Engineer: A lysine on a helix marks our site on YgaV, an HTH-type transcriptional regulator from Escherichia coli. The target sequence is: MTELAQLQASAEQAAALLKAMSHPKRLLILCMLSGSPGTSAGELTRITGLSASATSQHLARMRDEGLIDSQRDAQRILYSIKNEAVNAIIATLKNVYCP

The starting antibody Fv is: VH: QVQLVQSGAEVKKPGSSVKVSCKASGYYFLILDISWVRQAPGQGLEWMGRIDPYNGNTNYAQKFQGRVTITADKSTSTAYMELSSLRSEDTAVYYCARLLFWWLPHGALGYWGQGTTVTVSS VL: QSVLTQPPSASGTPGQRVTISCSGSSSNIGRYGVNWYQQLPGTAPKLLIYDDDERPRGVPDRFSGSKSGTSASLAISGLQSEDEADYYCAAWDSSLGALVFGGGIKLTVL

This is the structural model for those sequences.
């Protein structure tokens, strides 16, 4: 495998990560999870201002893309960031846009 | 679970310095500011300053400018507050506290350490 | 003198509603969200209200906040004996570039 082919494959992986993050409401969710791992779907719905079903769709997409994990806690589902690169990206965006 | 655990009580002489640590856990340390707040016996809360652990930028209350240094160690997820040239009126409980949400940068302190008693006596 | 002004004490009986006031200026309460903290004896402050009227998770809805101009209020309904504590208002102040607290108000439950 050439160095160019390896770079192209890495670029596809990075692009997929950024695409999965590239929604204002997903960024809000990820910011909340960076500071408060184990936040419930109900609290995330409140933060986004979306319907419960729309928030669940965003959470499902981000989980399927490997950005976040979920864990059942009794009657609730709690979310946390799975991919540590997400934490670093969110901190960078916060530093640029929310000085 | 977000936790802030502070170093133990200190007894100091006037003119010396104290350095209090605040170990953060349960979240991504670099995402949110850490503030230091003190409370003299029988008195109210007094904000001393804060640090952005991502870039190391600090902001100090004017009263403490020149005597306080707030730092952060990314590798240990620990913030520090050092107060120099101690006087008897610096006797207080010192708290570290974390900003609640990054989108409210001037907002509430949502999580607090247990406090560190510093006694300055001659 | 505290930048934010609170009365030094208040009292009430169990089951009553009490209101705790906080007065500031256009550089603080008039511009930034007001936060409220409860401090039980010998403990660290606990956040009760942020951004004027929002409750963090785990704070009972009998605690409510409001703001009008440069004045803010914390209301406690259904007063309980465990509500006996010191209460502080806080806000950012743009002219000082600092977080400012009220002097605190001691609430006694009779």
């Amino acid at each position: 495998m050439t160095e160019l082919a390896q770079l192209q494959a890495s670029a596809e992986q990075a692009a997929a990560l950024l695409k999965a993050m590239s929604h204002p409401k997903r960024l809000l969710i990820l910011c909340m999870l960076s500071g408060s791992p184990g936040t419930s779907a109900g609290e995330l719905t409140r933060i986004t201002g979306l319907s419960a079903s729309a928030t669940s769709q965003h959470l499902a997409r981000m989980r399927d893309e490997g950005l976040i994990d979920s864990q059942r806690d009794a009657q609730r589902i709690l979310y946390s960031i799975k991919n540590e690169a997400v934490n670093a990206i969110i901190a960078t965006l916060k530093n640029v846009y929310c000085p | 679970q977000v936790q802030l655990v502070q170093s133990g009580a200190e007894v100091k002489k006037p003119g010396s310095s104290v350095k209090v640590s605040c170990k953060a856990s349960g979240y991504y340390f670099l995402i949110l500011d850490i503030s230091w707040v003190r409370q003299a016996p029988g008195q109210g809360l007094e904000w001393m300053g804060r640090i952005d652990p991502y870039n190391g930028n600090t902001n100090y209350a004017q009263k403490f400018q020149g005597r306080v240094t707030i730092t952060a160690d990314k590798s240990t997820s620990t913030a520090y507050m050092e107060l120099s040239s101690l006087r008897s009126e610096d006797t207080a409980v010192y708290y570290c506290a974390r900003l609640l949400f990054w989108w409210l940068p001037h907002g509430a302190l949502g999580y607090w350490g247990q406090g560190t008693t510093v006694t300055v006596s001659s | 003198q505290s930048v934010l002004t609170q009365p030094p004490s208040a009292s009430g009986t169990p089951g009553q509603r009490v209101t705790i006031s906080c007065s500031g200026s256009s550089s603080n309460i008039g511009r930034y969200g007001v936060n409220w903290y409860q401090q039980l004896p010998g403990t660290a402050p606990k956040l009760l209200i942020y951004d004027d009227d929002e409750r963090p998770r785990g704070v009972p809805d009998r605690f409510s906040g409001s703001k009008s101009g440069t004045s803010a209020s914390l209301a406690i309904s259904g007063l309980q004996s465990e509500d006996e504590a010191d209460y502080y208002c806080a806000a950012w102040d743009s002219s000082l570039g600092a977080l400012v607290f009220g002097g605190g108000i001691k609430l006694t439950v009779l």

Analyst: That is target K94, initially salt-bridged to heavy-chain D52. Numbering runs sequentially along each chain, without an antibody scheme. Every structure, gain, loss and tie here is a computational estimate rather than a measurement.

Engineer: Is heavy-chain D52N, in CDR-H2, likely to harm binding?

Analyst: No, it is predicted to help, and becomes the incumbent. The neutral amide gives up the salt bridge and hydrogen-bonds to target N95, replacing heavy-chain N55 as its partner. This position may suit pairing with an amide better than with a charge.

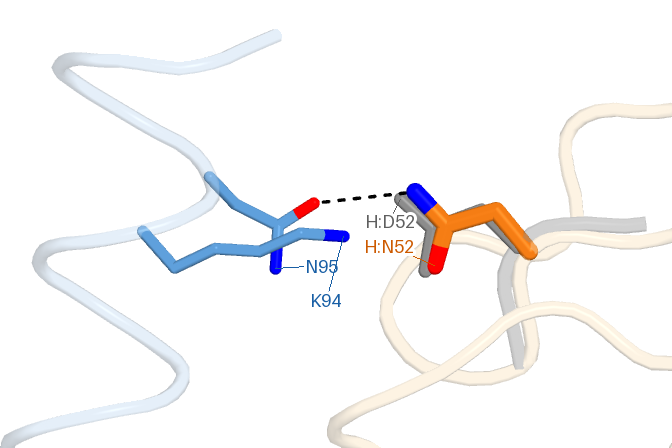
Heavy-chain D52N beside target K94 and N95, with the old side chain gray, the new one orange and target residues blue. These views use one predicted model apiece and draw its polar contacts as dashes; the text goes by what most predictions agree on, which may be fewer bonds.

Engineer: Would heavy-chain Y54F with W103F count as affinity-maturing?

Analyst: Yes, predicted affinity rises slightly, and both carry forward. In CDR-H2, F54 still rests against target A91, T92 and N95, without the hydroxyl's hydrogen bond to T92. In CDR-H3, the smaller F103 keeps target I47 but leaves M32. Neither mutation can claim the gain alone.

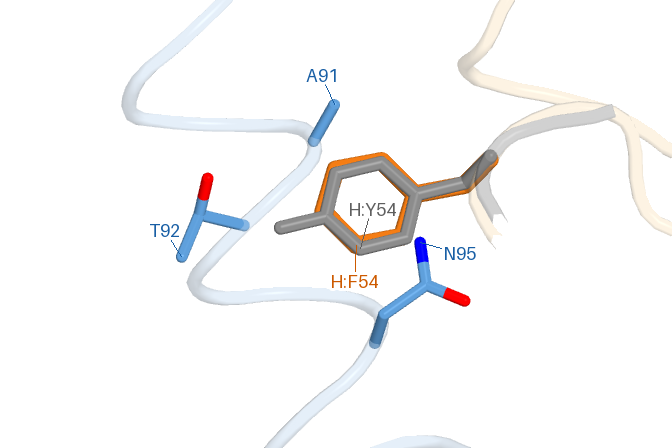
Heavy-chain Y54F with target A91, T92 and N95.

Engineer: Does heavy-chain I31V with F103W reduce affinity?

Analyst: Yes, modelled affinity falls, so the incumbent stays. In CDR-H1, valine keeps target S34 and a backbone hydrogen bond to K94, but loses I90 and A91. Tryptophan regains target M32, while heavy-chain Y27 loses target P37. This variant alone cannot apportion the damage.

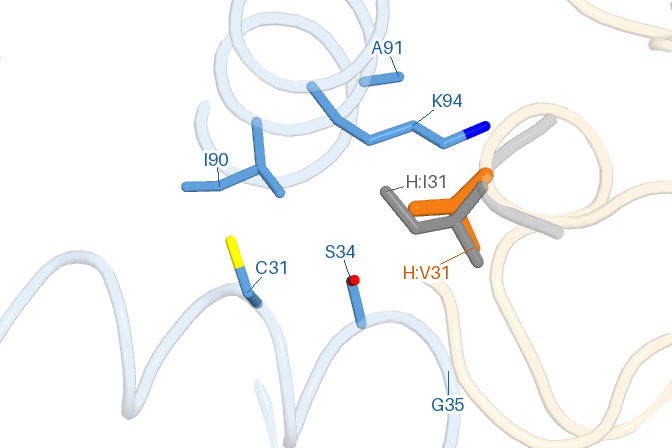
Heavy-chain I31V with target S34, I90, A91 and K94.

Engineer: Which way does affinity move with heavy-chain I31V alone?

Analyst: Downward in the prediction, so I31 stays. Target I90 and A91 are lost again, although heavy-chain L32 gains target G35 and heavy-chain W102 hydrogen-bonds to the backbone of target C31. Isoleucine's extra carbon probably supplies the reach to that hydrophobic patch.

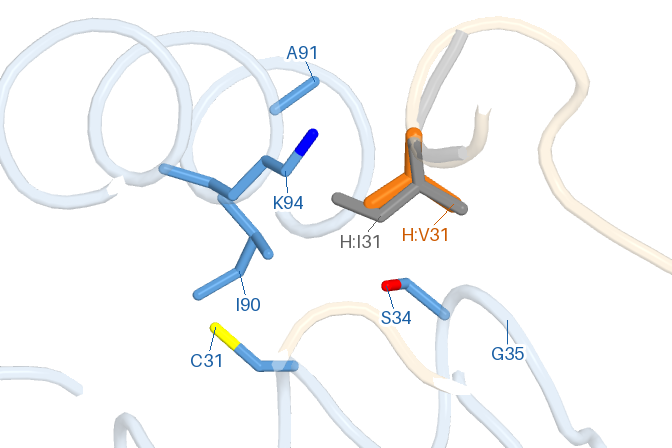
Heavy-chain I31V among target C31, S34, G35, I90, A91 and K94.

Engineer: Should I prioritize heavy-chain F103W by itself?

Analyst: There is no particular reason to; predicted binding is about unchanged, and F103 remains. Either ring lies against target I47. Elsewhere, the shifts include light-chain Y50 gaining a hydrogen bond to target R46 and heavy-chain I31 losing its bond to target K94. That points to valine as the earlier pair's liability.

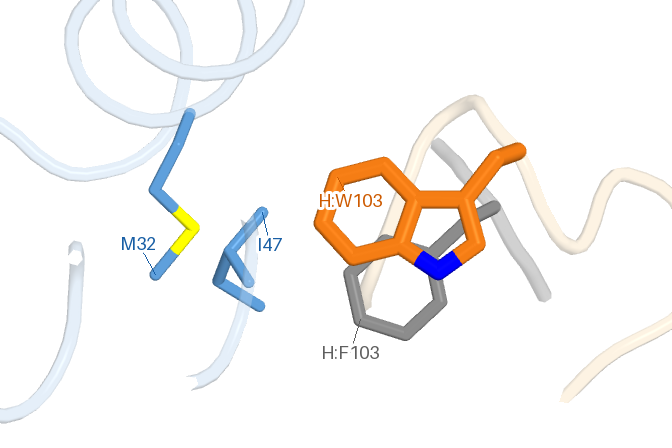
Heavy-chain F103W with target M32 and I47.

Engineer: Is heavy-chain G26L, in CDR-H1, likely to be harmful?

Analyst: No, it is predicted to be neutral, and is not kept. Glycine and leucine both merely graze target P37, though heavy-chain I31 gains target C31. The added bulk seems to find little to cover at this edge.

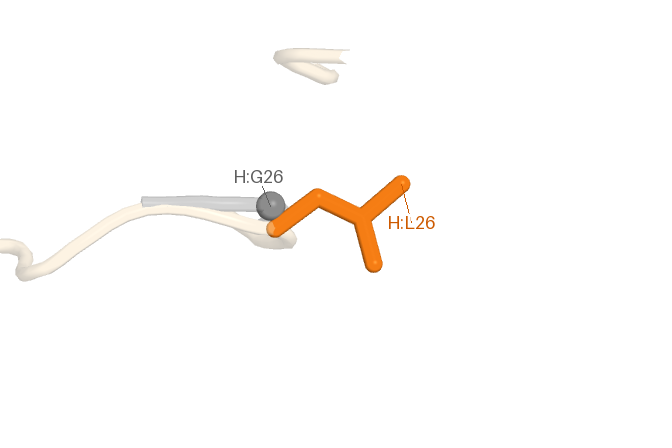
Heavy-chain G26L, with no target residue close enough to draw.

Engineer: Would heavy-chain N52Q with F54N mature affinity?

Analyst: No, computed affinity erodes sharply, and the incumbent stands. The longer glutamine only brushes target N95, losing the hydrogen bond. N54 keeps target N95 but abandons A91 and T92. Heavy-chain Y27 and Y28 also lose packing, while heavy-chain D33 gains a salt bridge to target K94. Either mutation could be responsible.

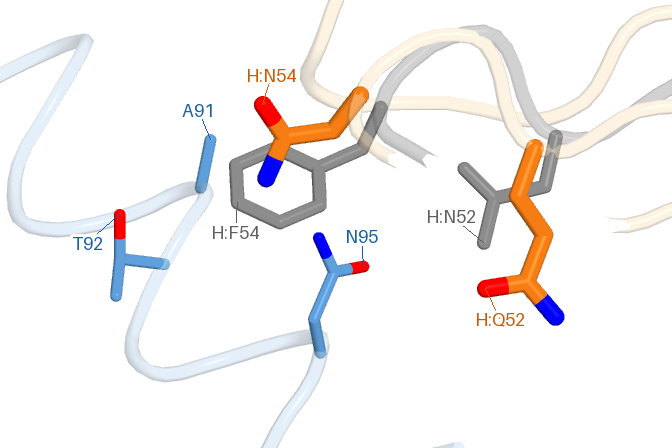
Heavy-chain N52Q and F54N with target A91, T92 and N95.

Engineer: Does heavy-chain N52Y reduce affinity?

Analyst: Yes, the predicted loss is large, so N52 stays. Tyrosine trades the hydrogen bond to target N95 for one to the A91 backbone, and lies against K94 and N95. Despite other gains, including that D33 salt bridge, heavy-chain Y28 loses target A91, heavy-chain W102 loses target L28, and heavy-chain I31 loses its backbone hydrogen bond. The bulky ring may unsettle the surrounding fit.

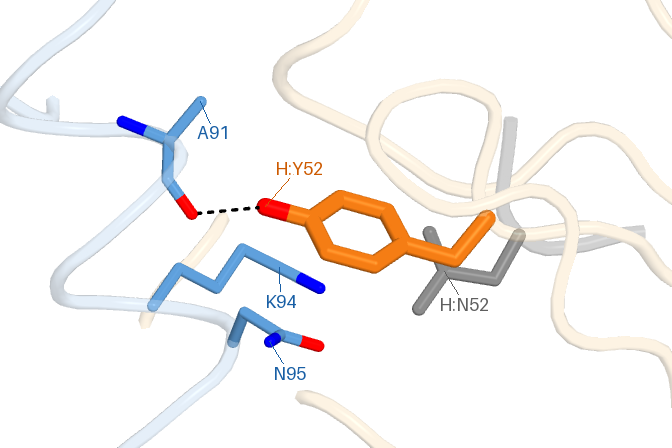
Heavy-chain N52Y with target A91, K94 and N95.

Engineer: Should I prioritize heavy-chain Y28S with I31Y?

Analyst: No, set it aside; expected binding falls steeply. In the incumbent, Y28 covers target N87, A88 and A91 and bonds backbone-to-backbone with S34, while heavy-chain I31 reaches target I90 and A91. The variant cannot be placed reliably, so its contacts are unknown. Shrinking one CDR-H1 side chain while enlarging another plausibly spoils the match to this helix.

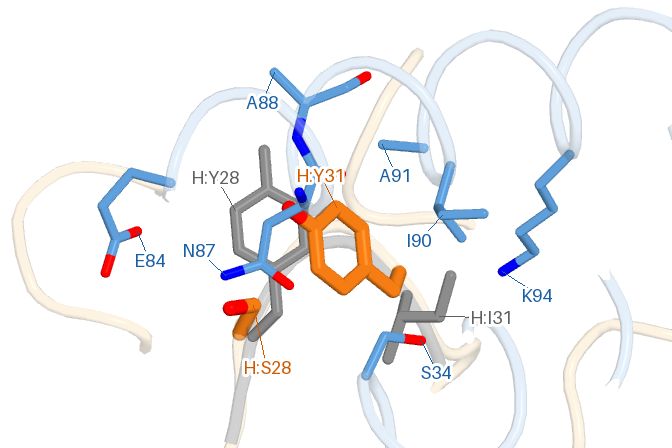
Heavy-chain Y28S and I31Y with target S34, N87, A88, I90, A91 and K94.

Engineer: Is the heavy-chain reversion N52D likely to hurt?

Analyst: Yes, it is predicted to weaken binding, and is dropped. Aspartate hardly reaches target K94 or N95, and the original salt bridge does not return. Heavy-chain N55 resumes bonding to target N95, apparently an inadequate substitute for the bond from position 52.

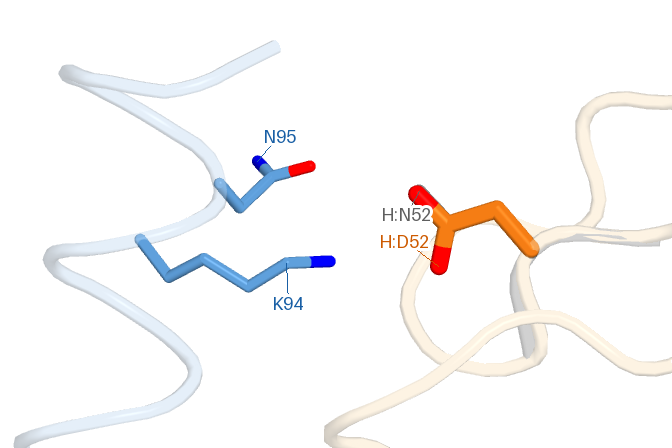
Heavy-chain N52D with target K94 and N95.

Engineer: Would heavy-chain I31V with F54T be affinity-maturing?

Analyst: No, modelled affinity drops heavily, and neither is kept. No trustworthy bound arrangement emerges to explain it. Both incumbent side chains meet the helix around target A91, so shortening them together may remove too much packing.

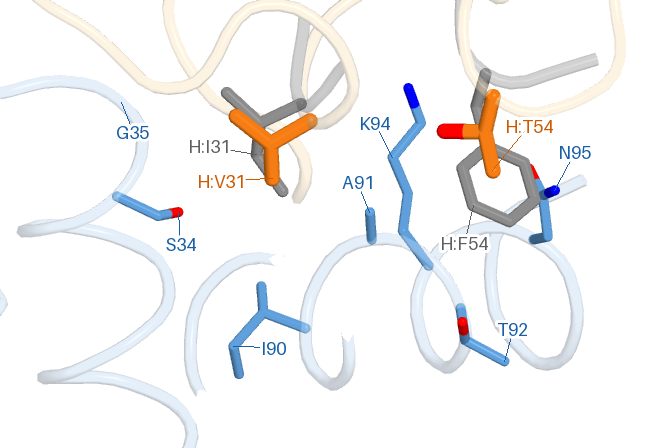
Heavy-chain I31V and F54T with target S34, I90, A91, T92, K94 and N95.

Engineer: Does heavy-chain F54Y reduce affinity?

Analyst: No, predicted affinity stays about level, and F54 remains. Both rings cover target A91, T92 and N95. The hydroxyl restores the T92 hydrogen bond, while heavy-chain Y27 loses target P37. Such a bond may only repay the cost of taking the hydroxyl out of water.

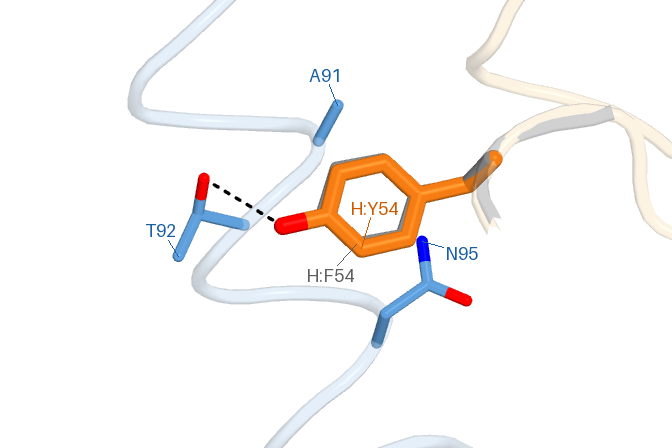
Heavy-chain F54Y with target A91, T92 and N95.

Engineer: Which direction does affinity take with heavy-chain W102F, in CDR-H3?

Analyst: Upward, by prediction, making this the incumbent. Phenylalanine retains target L28 and C31 and adds M32, while heavy-chain I31 gains target C31. The smaller, wholly nonpolar ring probably sits better among these hydrophobic side chains.

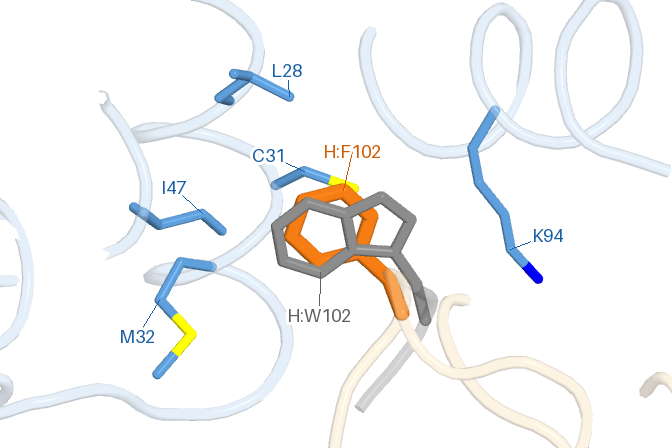
Heavy-chain W102F with target L28, C31, M32, I47 and K94.

Engineer: On that background, should I prioritize heavy-chain F54Y?

Analyst: Not particularly; computed binding is much the same, so the incumbent holds. Tyrosine again keeps the packing and bonds to target T92, while light-chain E54 loses its salt bridge to target R46. The ring seems to matter more than the hydroxyl.

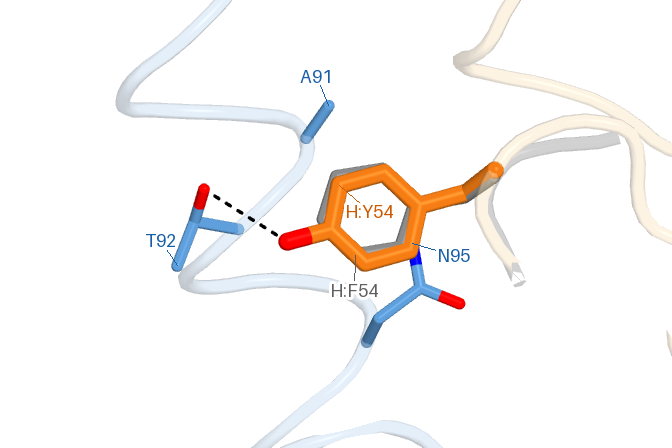
Heavy-chain F54Y beside target A91, T92 and N95.

Engineer: Is heavy-chain Y28L with F103W likely to be harmful?

Analyst: Yes, the predicted harm is severe, and the variant is discarded. Its placement is too uncertain to assign contacts. F103W alone is about neutral on an earlier background, so suspicion falls on removing the Y28 ring from target N87, A88 and A91, though no variant isolates that mutation.

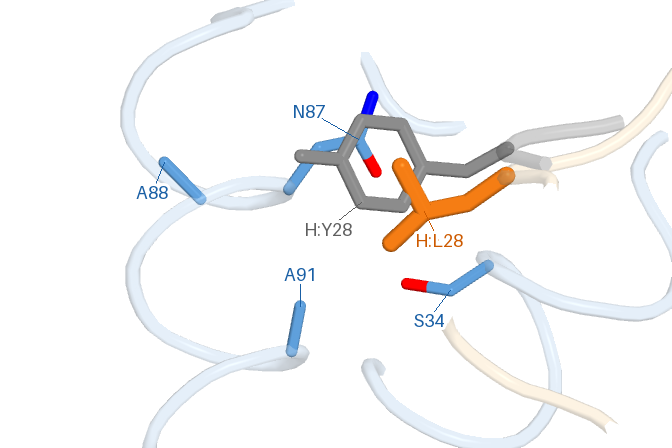
Heavy-chain Y28L with target S34, N87, A88 and A91.

Engineer: Which design is best overall?

Analyst: The one carrying heavy-chain D52N, Y54F, W102F and W103F. It is predicted to bind far better than the start, with moderate confidence in the interface. Its sequence is: VH: QVQLVQSGAEVKKPGSSVKVSCKASGYYFLILDISWVRQAPGQGLEWMGRINPFNGNTNYAQKFQGRVTITADKSTSTAYMELSSLRSEDTAVYYCARLLFFFLPHGALGYWGQGTTVTVSS VL: QSVLTQPPSASGTPGQRVTISCSGSSSNIGRYGVNWYQQLPGTAPKLLIYDDDERPRGVPDRFSGSKSGTSASLAISGLQSEDEADYYCAAWDSSLGALVFGGGIKLTVL

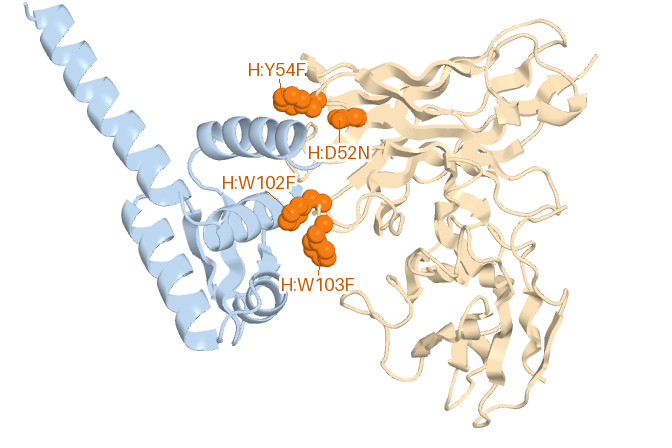
The final complex, with the target pale blue, the binder pale orange and side chains that differ from the start as orange spheres.

Engineer: What does this target want from a binder?

Analyst: The predictions favor hydrophobic packing around target A91, from isoleucine at heavy-chain 31, phenylalanine or tyrosine at 54, and probably tyrosine at 28. Heavy-chain 52 does best as asparagine, bonding to target N95. Against target L28, C31 and M32, they favor phenylalanine over tryptophan at heavy-chain 102, while either ring at 103 serves against target I47.

They argue against shortening heavy-chain I31, putting aspartate or tyrosine at 52 and, from paired mutations only, removing the rings at 28 or 54. An added hydrogen bond or salt bridge does not by itself promise better predicted binding.